Shaping a nanobody against a putative Xre family DNA-binding protein

The starting design is a nanobody of 123 residues that lies across a helix and a strand of its target, a putative Xre family DNA-binding protein from Nocardia asteroids.

Target: MAEHSSMDDLRRERRSRPDFDAAEYEAGRAEAILAIELAQAIRELRLELGLTQTQLAERAGLRQPEISRLESGGGTPTIGMLERLAHALEVRFVARFEKFDAA

Starting design: QVQLQESGGGLVQAGGSLRVSCAASGRTSSLKVTAWFRQAPGKEREFLAAMLLGIIEVYGDSVRGRFTISRDYAKNSVDLQLDGLRPEDTAVYYCAAGTGLPGPSKVEGYDYWGQGTQVTVSS

The two are predicted to dock like this:
């Protein structure tokens, strides 16, 4: 963990301010990382099936711009959207709650 | 920096079940995917199933409906439940893991491999 004028420096400077909410900051960062990783997984699963974004959208009952935005990490999918995508990608989406310190 | 160890293989009669487990040790927090493959004598490694990000289960066509991948949090392992076994399921079963998210069926996309566990299904 690291300190001024890189991203690490900016993050440390922000965390030292009196009004900084560390829990809110970390939750926002974790959400962004998960969105990017999920986007990458969806893209790779689509490519494994040999589908275009339009073909995946048709299977999932979505529009191609929705797939494009999701695969770029720009959207927040609903649970229903994830279920439709899982069916279209021939996978299962399984949500679990676990303690940190996994692995 | 990651070591994978398979266990749970053995001899079973056709129609039976086995559970194979993949335990990971070392710097496992960077792993994003764990997968199971198998290799029968004289054949290429065949993709069976993968767990992506701990939340996405992917299955190969030949085993869909018969095999189930799951995470065992108590053992910190990724397991494959093998049901409805047939003699043609006889193979060495391999665990693989990666720090990236490759296409899950692509053998080349996995950074770490276990030594395998033999599953033998008699008629």
């Amino acid at each position: 963990m690291a300190e001024h004028s890189s991203m690490d420096d900016l993050r440390r400077e922000r965390r030292s301010r009196p009004d900084f909410d560390a829990a809110e900051y970390e939750a926002g960062r974790a959400e962004a990382i998960l969105a990017i990783e999920l986007a990458q997984a969806i893209r790779e699963l689509r490519l494994e099936l040999g589908l275009t974004q339009t073909q995946l959208a048709e299977r999932a009952g979505l529009r191609q711009p929705e797939i494009s935005r999701l695969e770029s990490g720009g959207g927040t999918p609903t649970i229903g959207m994830l279920e439709r995508l899982a069916h279209a990608l021939e996978v299962r989406f399984v949500a679990r709650f676990e303690k940190f310190d996994a692995a | 920096q990651v070591q994978l160890q398979e266990s749970g293989g053995g001899l079973v009669q056709a129609g039976g079940s086995l559970r194979v487990s993949c335990a990971a040790s070392g710097r496992t927090s960077s792993l994003k995917v764990t997968a199971w493959f198998r290799q029968a004598p004289g054949k290429e490694r065949e993709f069976l199933a993968a767990m992506l990000l701990g939340i996405i289960e992917v299955y190969g066509d030949s085993v869909r409906g018969r095999f189930t991948i799951s995470r065992d949090y108590a053992k910190n392992s990724v397991d494959l439940q093998l049901d409805g076994l047939r003699p043609e399921d006889t193979a060495v079963y391999y665990c693989a893991a990666g720090t990236g998210l490759p296409g899950p069926s692509k053998v080349e996309g996995y950074d770490y491999w276990g030594q395998g566990t033999q599953v033998t299904v008699s008629s």

Positions run sequentially along each chain, not by an antibody numbering scheme. Nothing here is measured: structures and binding effects alike are computational predictions.

In the binder's CDR2, I55 and E57 make backbone hydrogen bonds with the target's strand at V94 and R92, and E57 also forms a salt bridge with R92. Binder I56 and V58 lie against target V91. Along the target's helix, binder K32 and L53 meet E37, and L52 meets L45. In CDR3, L101 covers target Q40 and A41, P104 rests against L45 and E48, and S105 hydrogen bonds to E48.

Each trial makes replacements in the binder and is compared with the reference, the best design so far.

1. With L to F at position 53 and S to F at position 105, is predicted binding stronger or weaker? Much weaker. In the reference, binder L53 lies against target E37 and S105 hydrogen bonds to E48, but the variant cannot be placed reliably on the target. Added bulk or the missing hydroxyl could be responsible, and the effects cannot be separated.

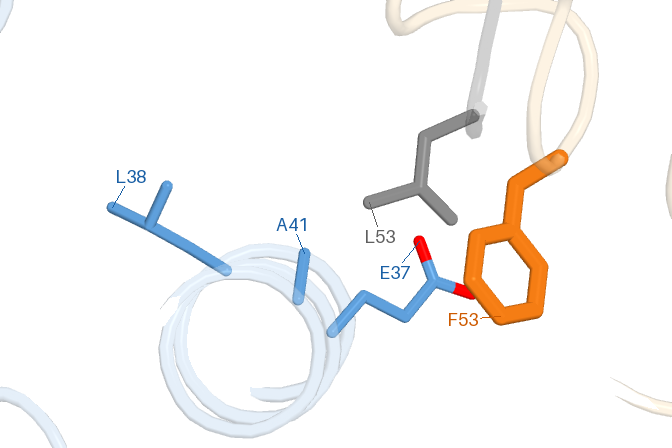
L to F at position 53 near target E37, L38 and A41, with the old side chain gray, the new one orange and the target's residues blue. Only one of the repeated predictions is pictured each time, with dashes for its possible hydrogen bonds; the text follows the consensus of the predictions, so the two can differ.

2. What verdict describes the predicted effect on binding of S to M at position 29? Negligible. Neither side chain keeps a steady hold on the target from this CDR1 position. Binder L101 loses touch with target Q40, at no evident cost.

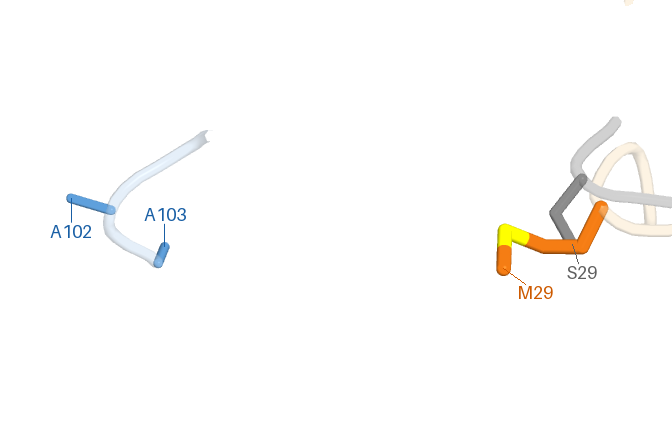
S to M at position 29, with target A102 and A103.

3. Does I to V at position 56 weaken or strengthen the modelled association? It weakens it greatly. Binder I56 in CDR2 sits against target V91, whereas the valine variant has no dependable binding arrangement. Valine is only one carbon smaller, which suggests that this hydrophobic spot needs to be filled closely.

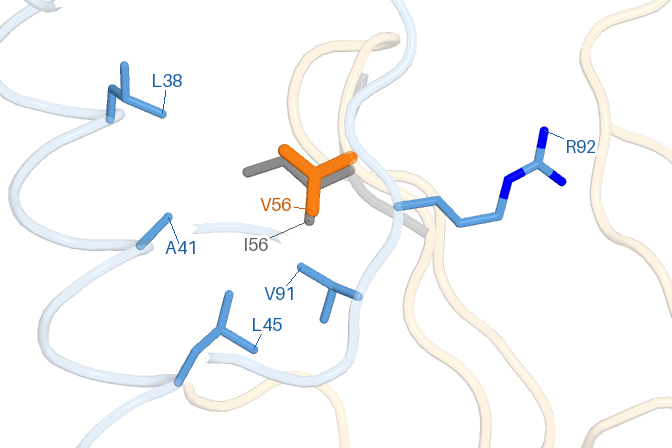
I to V at position 56, with target L38, A41, L45, V91 and R92.

4. Which way does predicted affinity move with S to D at position 105? Sharply downward. Binder S105 hydrogen bonds to target E48 through both backbone and side chain, and with aspartate the placement of the nanobody becomes uncertain. Like the earlier phenylalanine, aspartate lacks the hydroxyl donor, and its negative charge probably repels E48 as well.

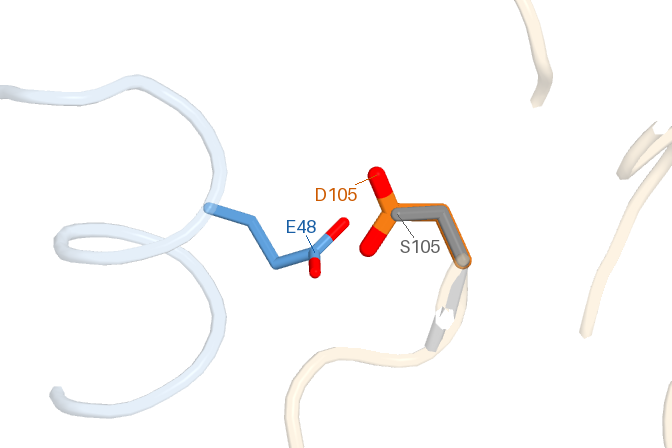
S to D at position 105 beside target E48, with the variant laid onto the earlier design's pose.

5. If V to T at position 58 were made, would predicted binding suffer? No, it would improve, and this variant becomes the reference. Valine lies against target V91, while threonine only grazes E90 and V91. Elsewhere, binder R64 gains a hydrogen bond to the backbone of target E90, and the backbone of binder G103 gains one to E44. A polar residue may suit this partly acidic edge, though the benefit could be indirect.

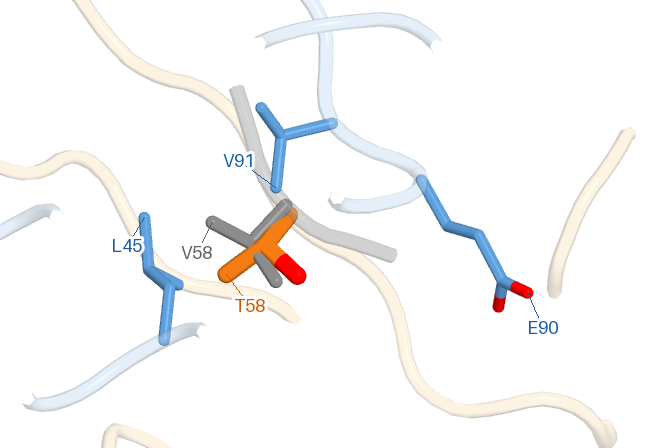
V to T at position 58, with target L45, E90 and V91.

6. Do V to I at position 33 and P to K at position 102 strengthen the binder's predicted hold? Yes, and both are carried into the new reference. Position 33 has no steady target contact before or after. Binder P102 only brushes target E44, but K102 settles against it, as does P104, which leaves L45. Binder L101 also leaves target E37. Lysine plausibly suits this acidic helix, but neither replacement can be credited alone.

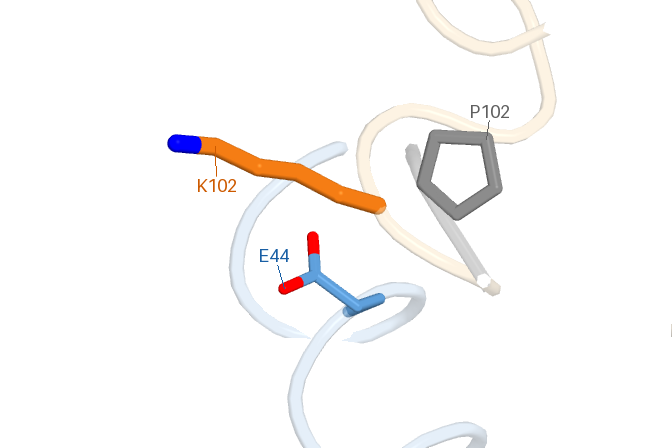
P to K at position 102, with target E44.

7. Is binding predicted to be stronger or weaker with L to F at position 101? Neither; it is about equal. The ring keeps leucine's contacts with target Q40 and A41 and extends to E44. Meanwhile, binder G103 and P104 lose their contacts with E44, so gains and losses may cancel.

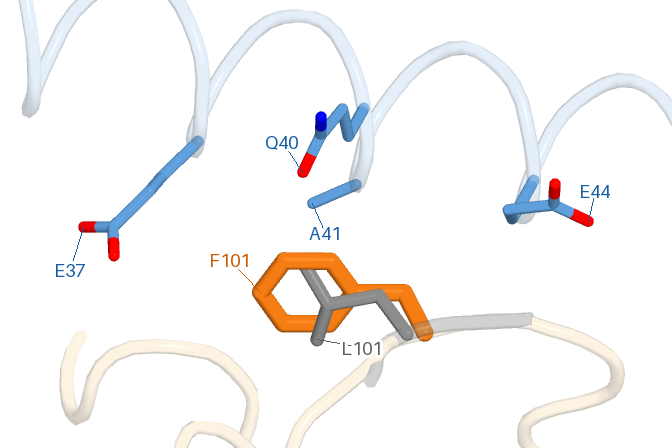
L to F at position 101, with target E37, Q40, A41 and E44.

8. What does K to H at position 106 do to computed binding? Decline. Lysine only skims target E48, whereas histidine hydrogen bonds to it. However, binder K102 and P104 both come away from target E44, so the new bond may cost the rest of CDR3 its fit.

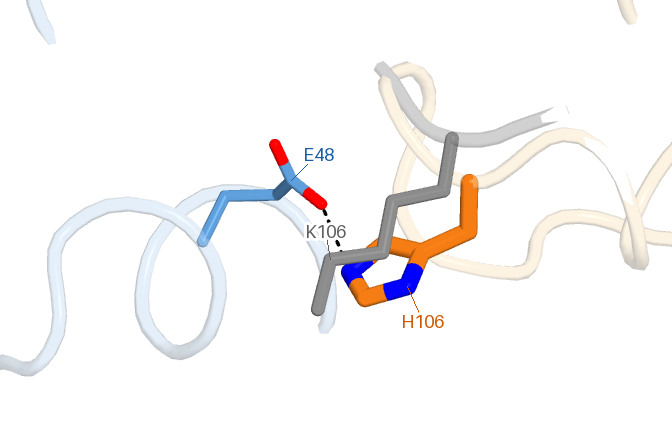
K to H at position 106, with target E48.

9. Does G to P at position 103 weaken or strengthen the predicted association? It weakens it severely. Glycine's backbone hydrogen bonds to target E44, while proline, which has no amide hydrogen to donate, rests against E48. Binder K102 and P104 also lose E44. The rigid ring probably forces the loop into a less suitable shape.

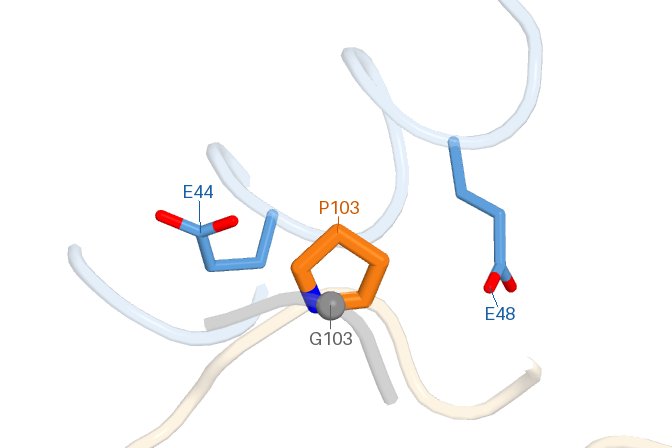
G to P at position 103, with target E44 and E48.

10. Where does predicted affinity go with T to K at position 58? Upward, making this the new reference. Threonine by now lies against target L45. Lysine keeps that contact, reaches V91 and forms a salt bridge with E48, although the hydrogen bonds from binder R64 and G103 disappear. It likely suits the site because its carbon chain covers hydrophobic residues while its charged tip meets an acid.

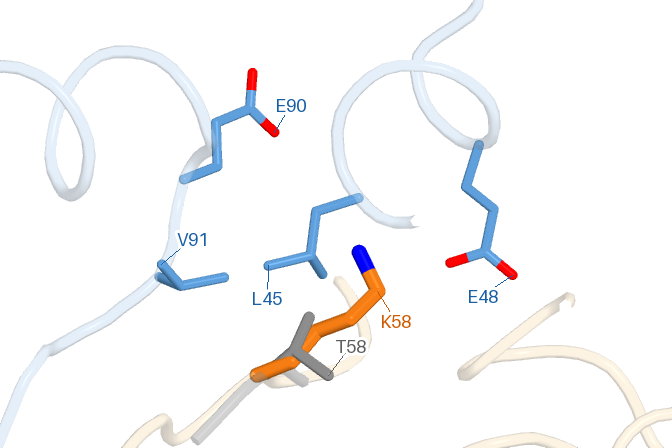
T to K at position 58, with target L45, E48, E90 and V91.

11. Would modelled binding suffer from L to I at position 52? No, it would hold steady. Leucine in this CDR2 position sits against target L45, and isoleucine only lightly touches A41 and L45. A hydrophobic side chain of the same size seems sufficient, even with looser contact.

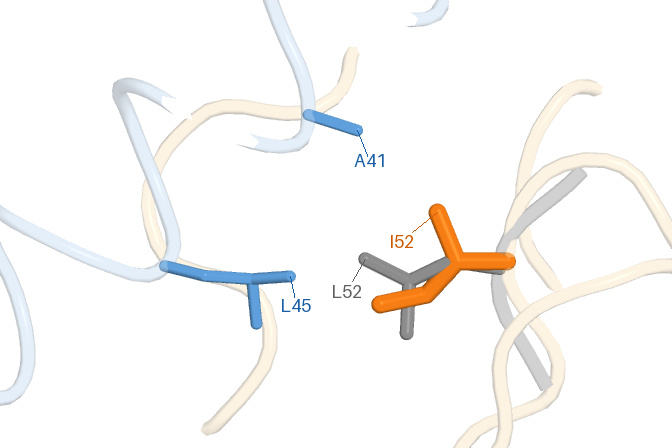
L to I at position 52, with target A41 and L45.

12. Does P to H at position 104 strengthen the expected hold on the target? No, it weakens it. Proline rests against target E48, while histidine spreads over E44, L45 and E48. Binder I56 gains target L45 and binder L101 shifts from Q40 to E44, but K58 loses both L45 and its salt bridge with E48. The larger ring appears to displace that lysine.

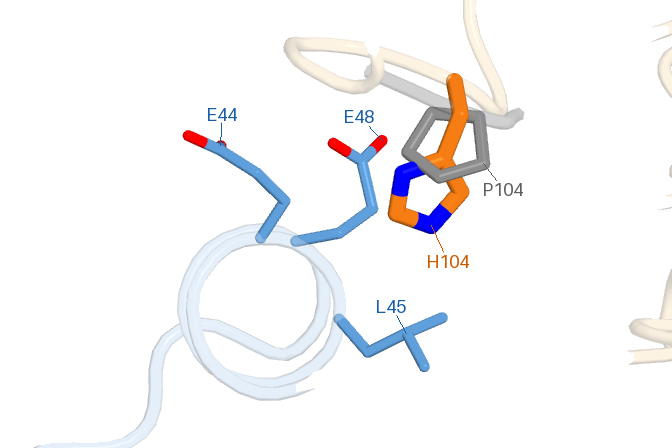
P to H at position 104, with target E44, L45 and E48.

13. Stronger or weaker: what is predicted for L to H at position 101? Weaker. Histidine keeps leucine's contacts with target Q40 and A41, adds E44 and hydrogen bonds to E37. Binder L53 gains target L38, while K58 loses L45. Since phenylalanine is tolerated here, polarity over the nonpolar A41 is a likelier problem than size.

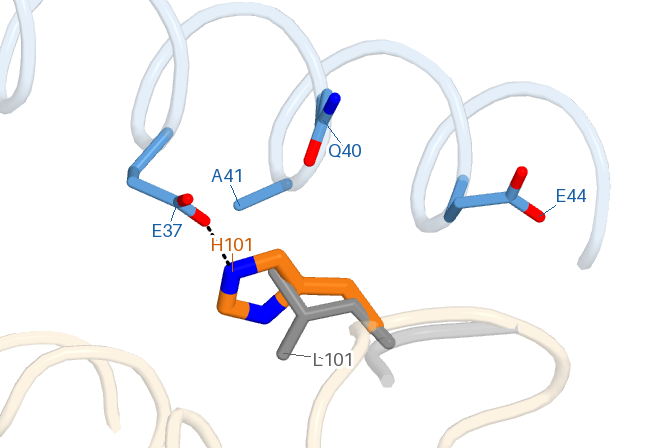
L to H at position 101, with target E37, Q40, A41 and E44.

14. Which word sums up the predicted change in binding for G to Y at position 103? Negligible. Glycine now only grazes target E44 and E48, and tyrosine only grazes E48. There is evidently room for a large side chain, which suggests that proline's difficulty lies in its backbone.

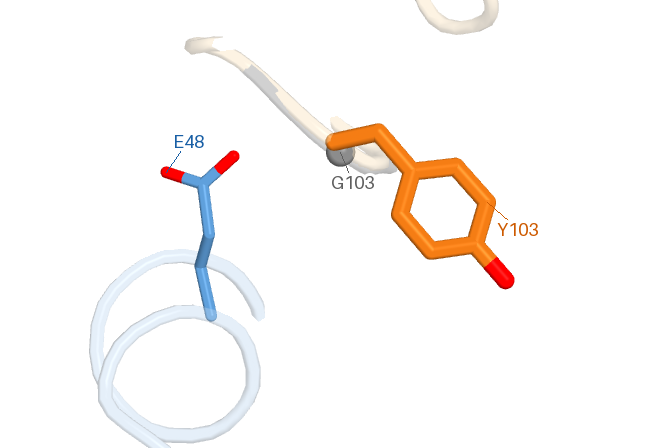
G to Y at position 103, with target E48.

15. Do G to H at position 103 and P to Y at position 104 weaken or strengthen the computed association? They weaken it. Position 103 loses its light touch on the target, while Y104 extends from target E48 to E44 and L45. Binder K58 trades its E48 salt bridge for a hydrogen bond to the backbone of target L89. Binder S105 loses its backbone bond to E48, and Y73 gains contact with target R96. This resembles the crowding by histidine at 104, though neither replacement is isolated.

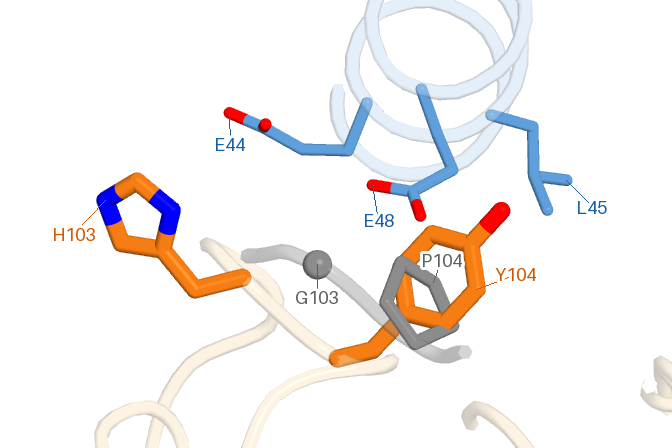
P to Y at position 104 and G to H at position 103, with target E44, L45 and E48.

16. In which direction does G to S at position 109 move predicted affinity? Nowhere; it stays about level. Neither residue makes steady contact with the target from this part of CDR3, so the added hydroxyl has little to act on.

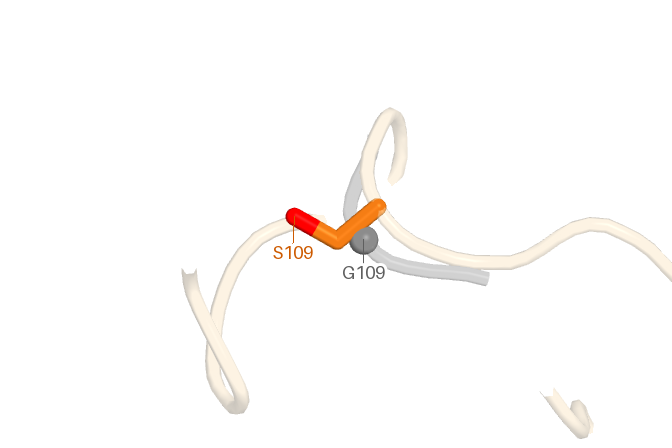
G to S at position 109, with no target residue close enough to be drawn.

17. If L to V at position 101 were made, would binding be expected to suffer? No, it would stay about the same. Leucine covers target Q40 and A41, whereas valine lies against A41 and E44 and hydrogen bonds to Q40 through its backbone. Binder L53 gains target L38, and G103 regains its bond to E44. This position seems to accept nonpolar side chains of several sizes.

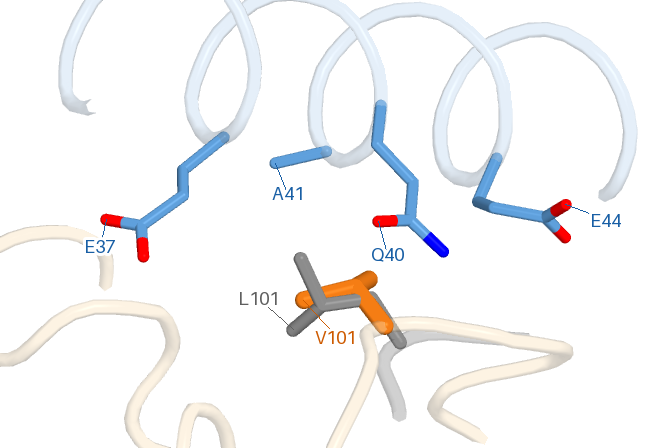
L to V at position 101, with target E37, Q40, A41 and E44.

18. Does K to S at position 106 strengthen the binder's modelled grip? No, it stays roughly where it was. Both side chains merely brush target E48. The positive charge therefore seems dispensable, and histidine's earlier penalty more likely reflects a disturbed loop.

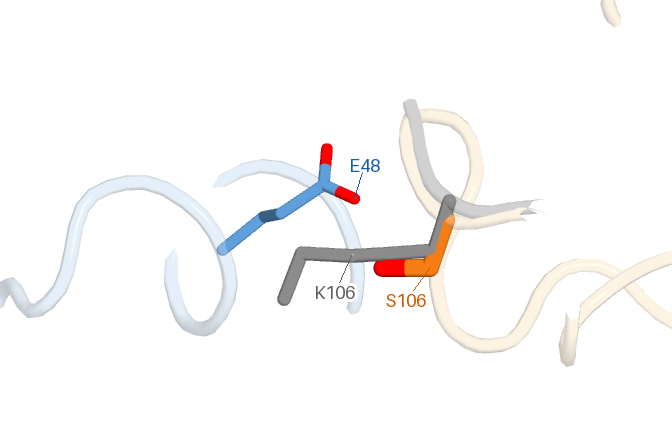
K to S at position 106, with target E48.

19. Is predicted binding stronger or weaker with L to N at position 53? Far weaker. Asparagine keeps leucine's contact with target E37 and adds a hydrogen bond to its backbone, while binder L101 gains E44. These contacts do not explain the drop. Burying a polar amide near target L38 and A41 may be costly.

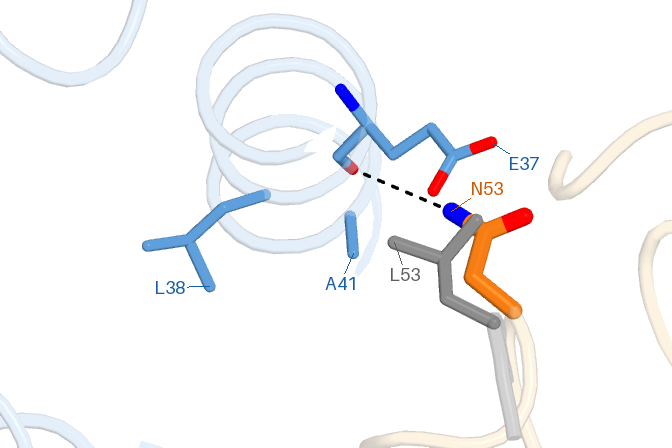
L to N at position 53, with target E37, L38 and A41.

The best design overall comes from trial 10 and carries V to I at position 33, V to K at position 58 and P to K at position 102. It is predicted to bind far better than the starting design, with a confidently modelled interface.

Final design: QVQLQESGGGLVQAGGSLRVSCAASGRTSSLKITAWFRQAPGKEREFLAAMLLGIIEKYGDSVRGRFTISRDYAKNSVDLQLDGLRPEDTAVYYCAAGTGLKGPSKVEGYDYWGQGTQVTVSS

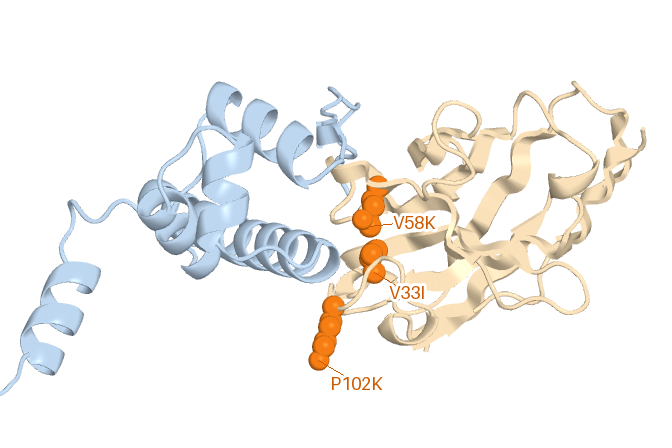
The whole final complex, with the target pale blue, the binder pale orange and the side chains that differ from the start as orange spheres.

What, then, does this target want? The predictions favor a CDR2 that pairs with the target's strand through the backbones of I55 and E57, with E57 also bridging to target R92. They favor isoleucine at binder position 56 against target V91 and F93, leucine at 53 by E37, leucine or isoleucine at 52 by L45, and a nonpolar side chain at 101 over Q40 and A41.

Toward the helix's acids, they favor lysine at binder position 58, crossing target L45 and V91 to reach E48, with compact proline at 104 and serine's hydroxyl at 105. Lysine at 102 by target E44 also fits, though its gain comes only in company with isoleucine at 33.

The predictions argue against shortening binder position 56, and against asparagine at 53, histidine at 101 or 106, proline at 103, a large aromatic ring at 104 or an acid at 105. An extra hydrogen bond is no guarantee of better predicted binding, particularly when it replaces a nonpolar side chain or unsettles neighboring contacts.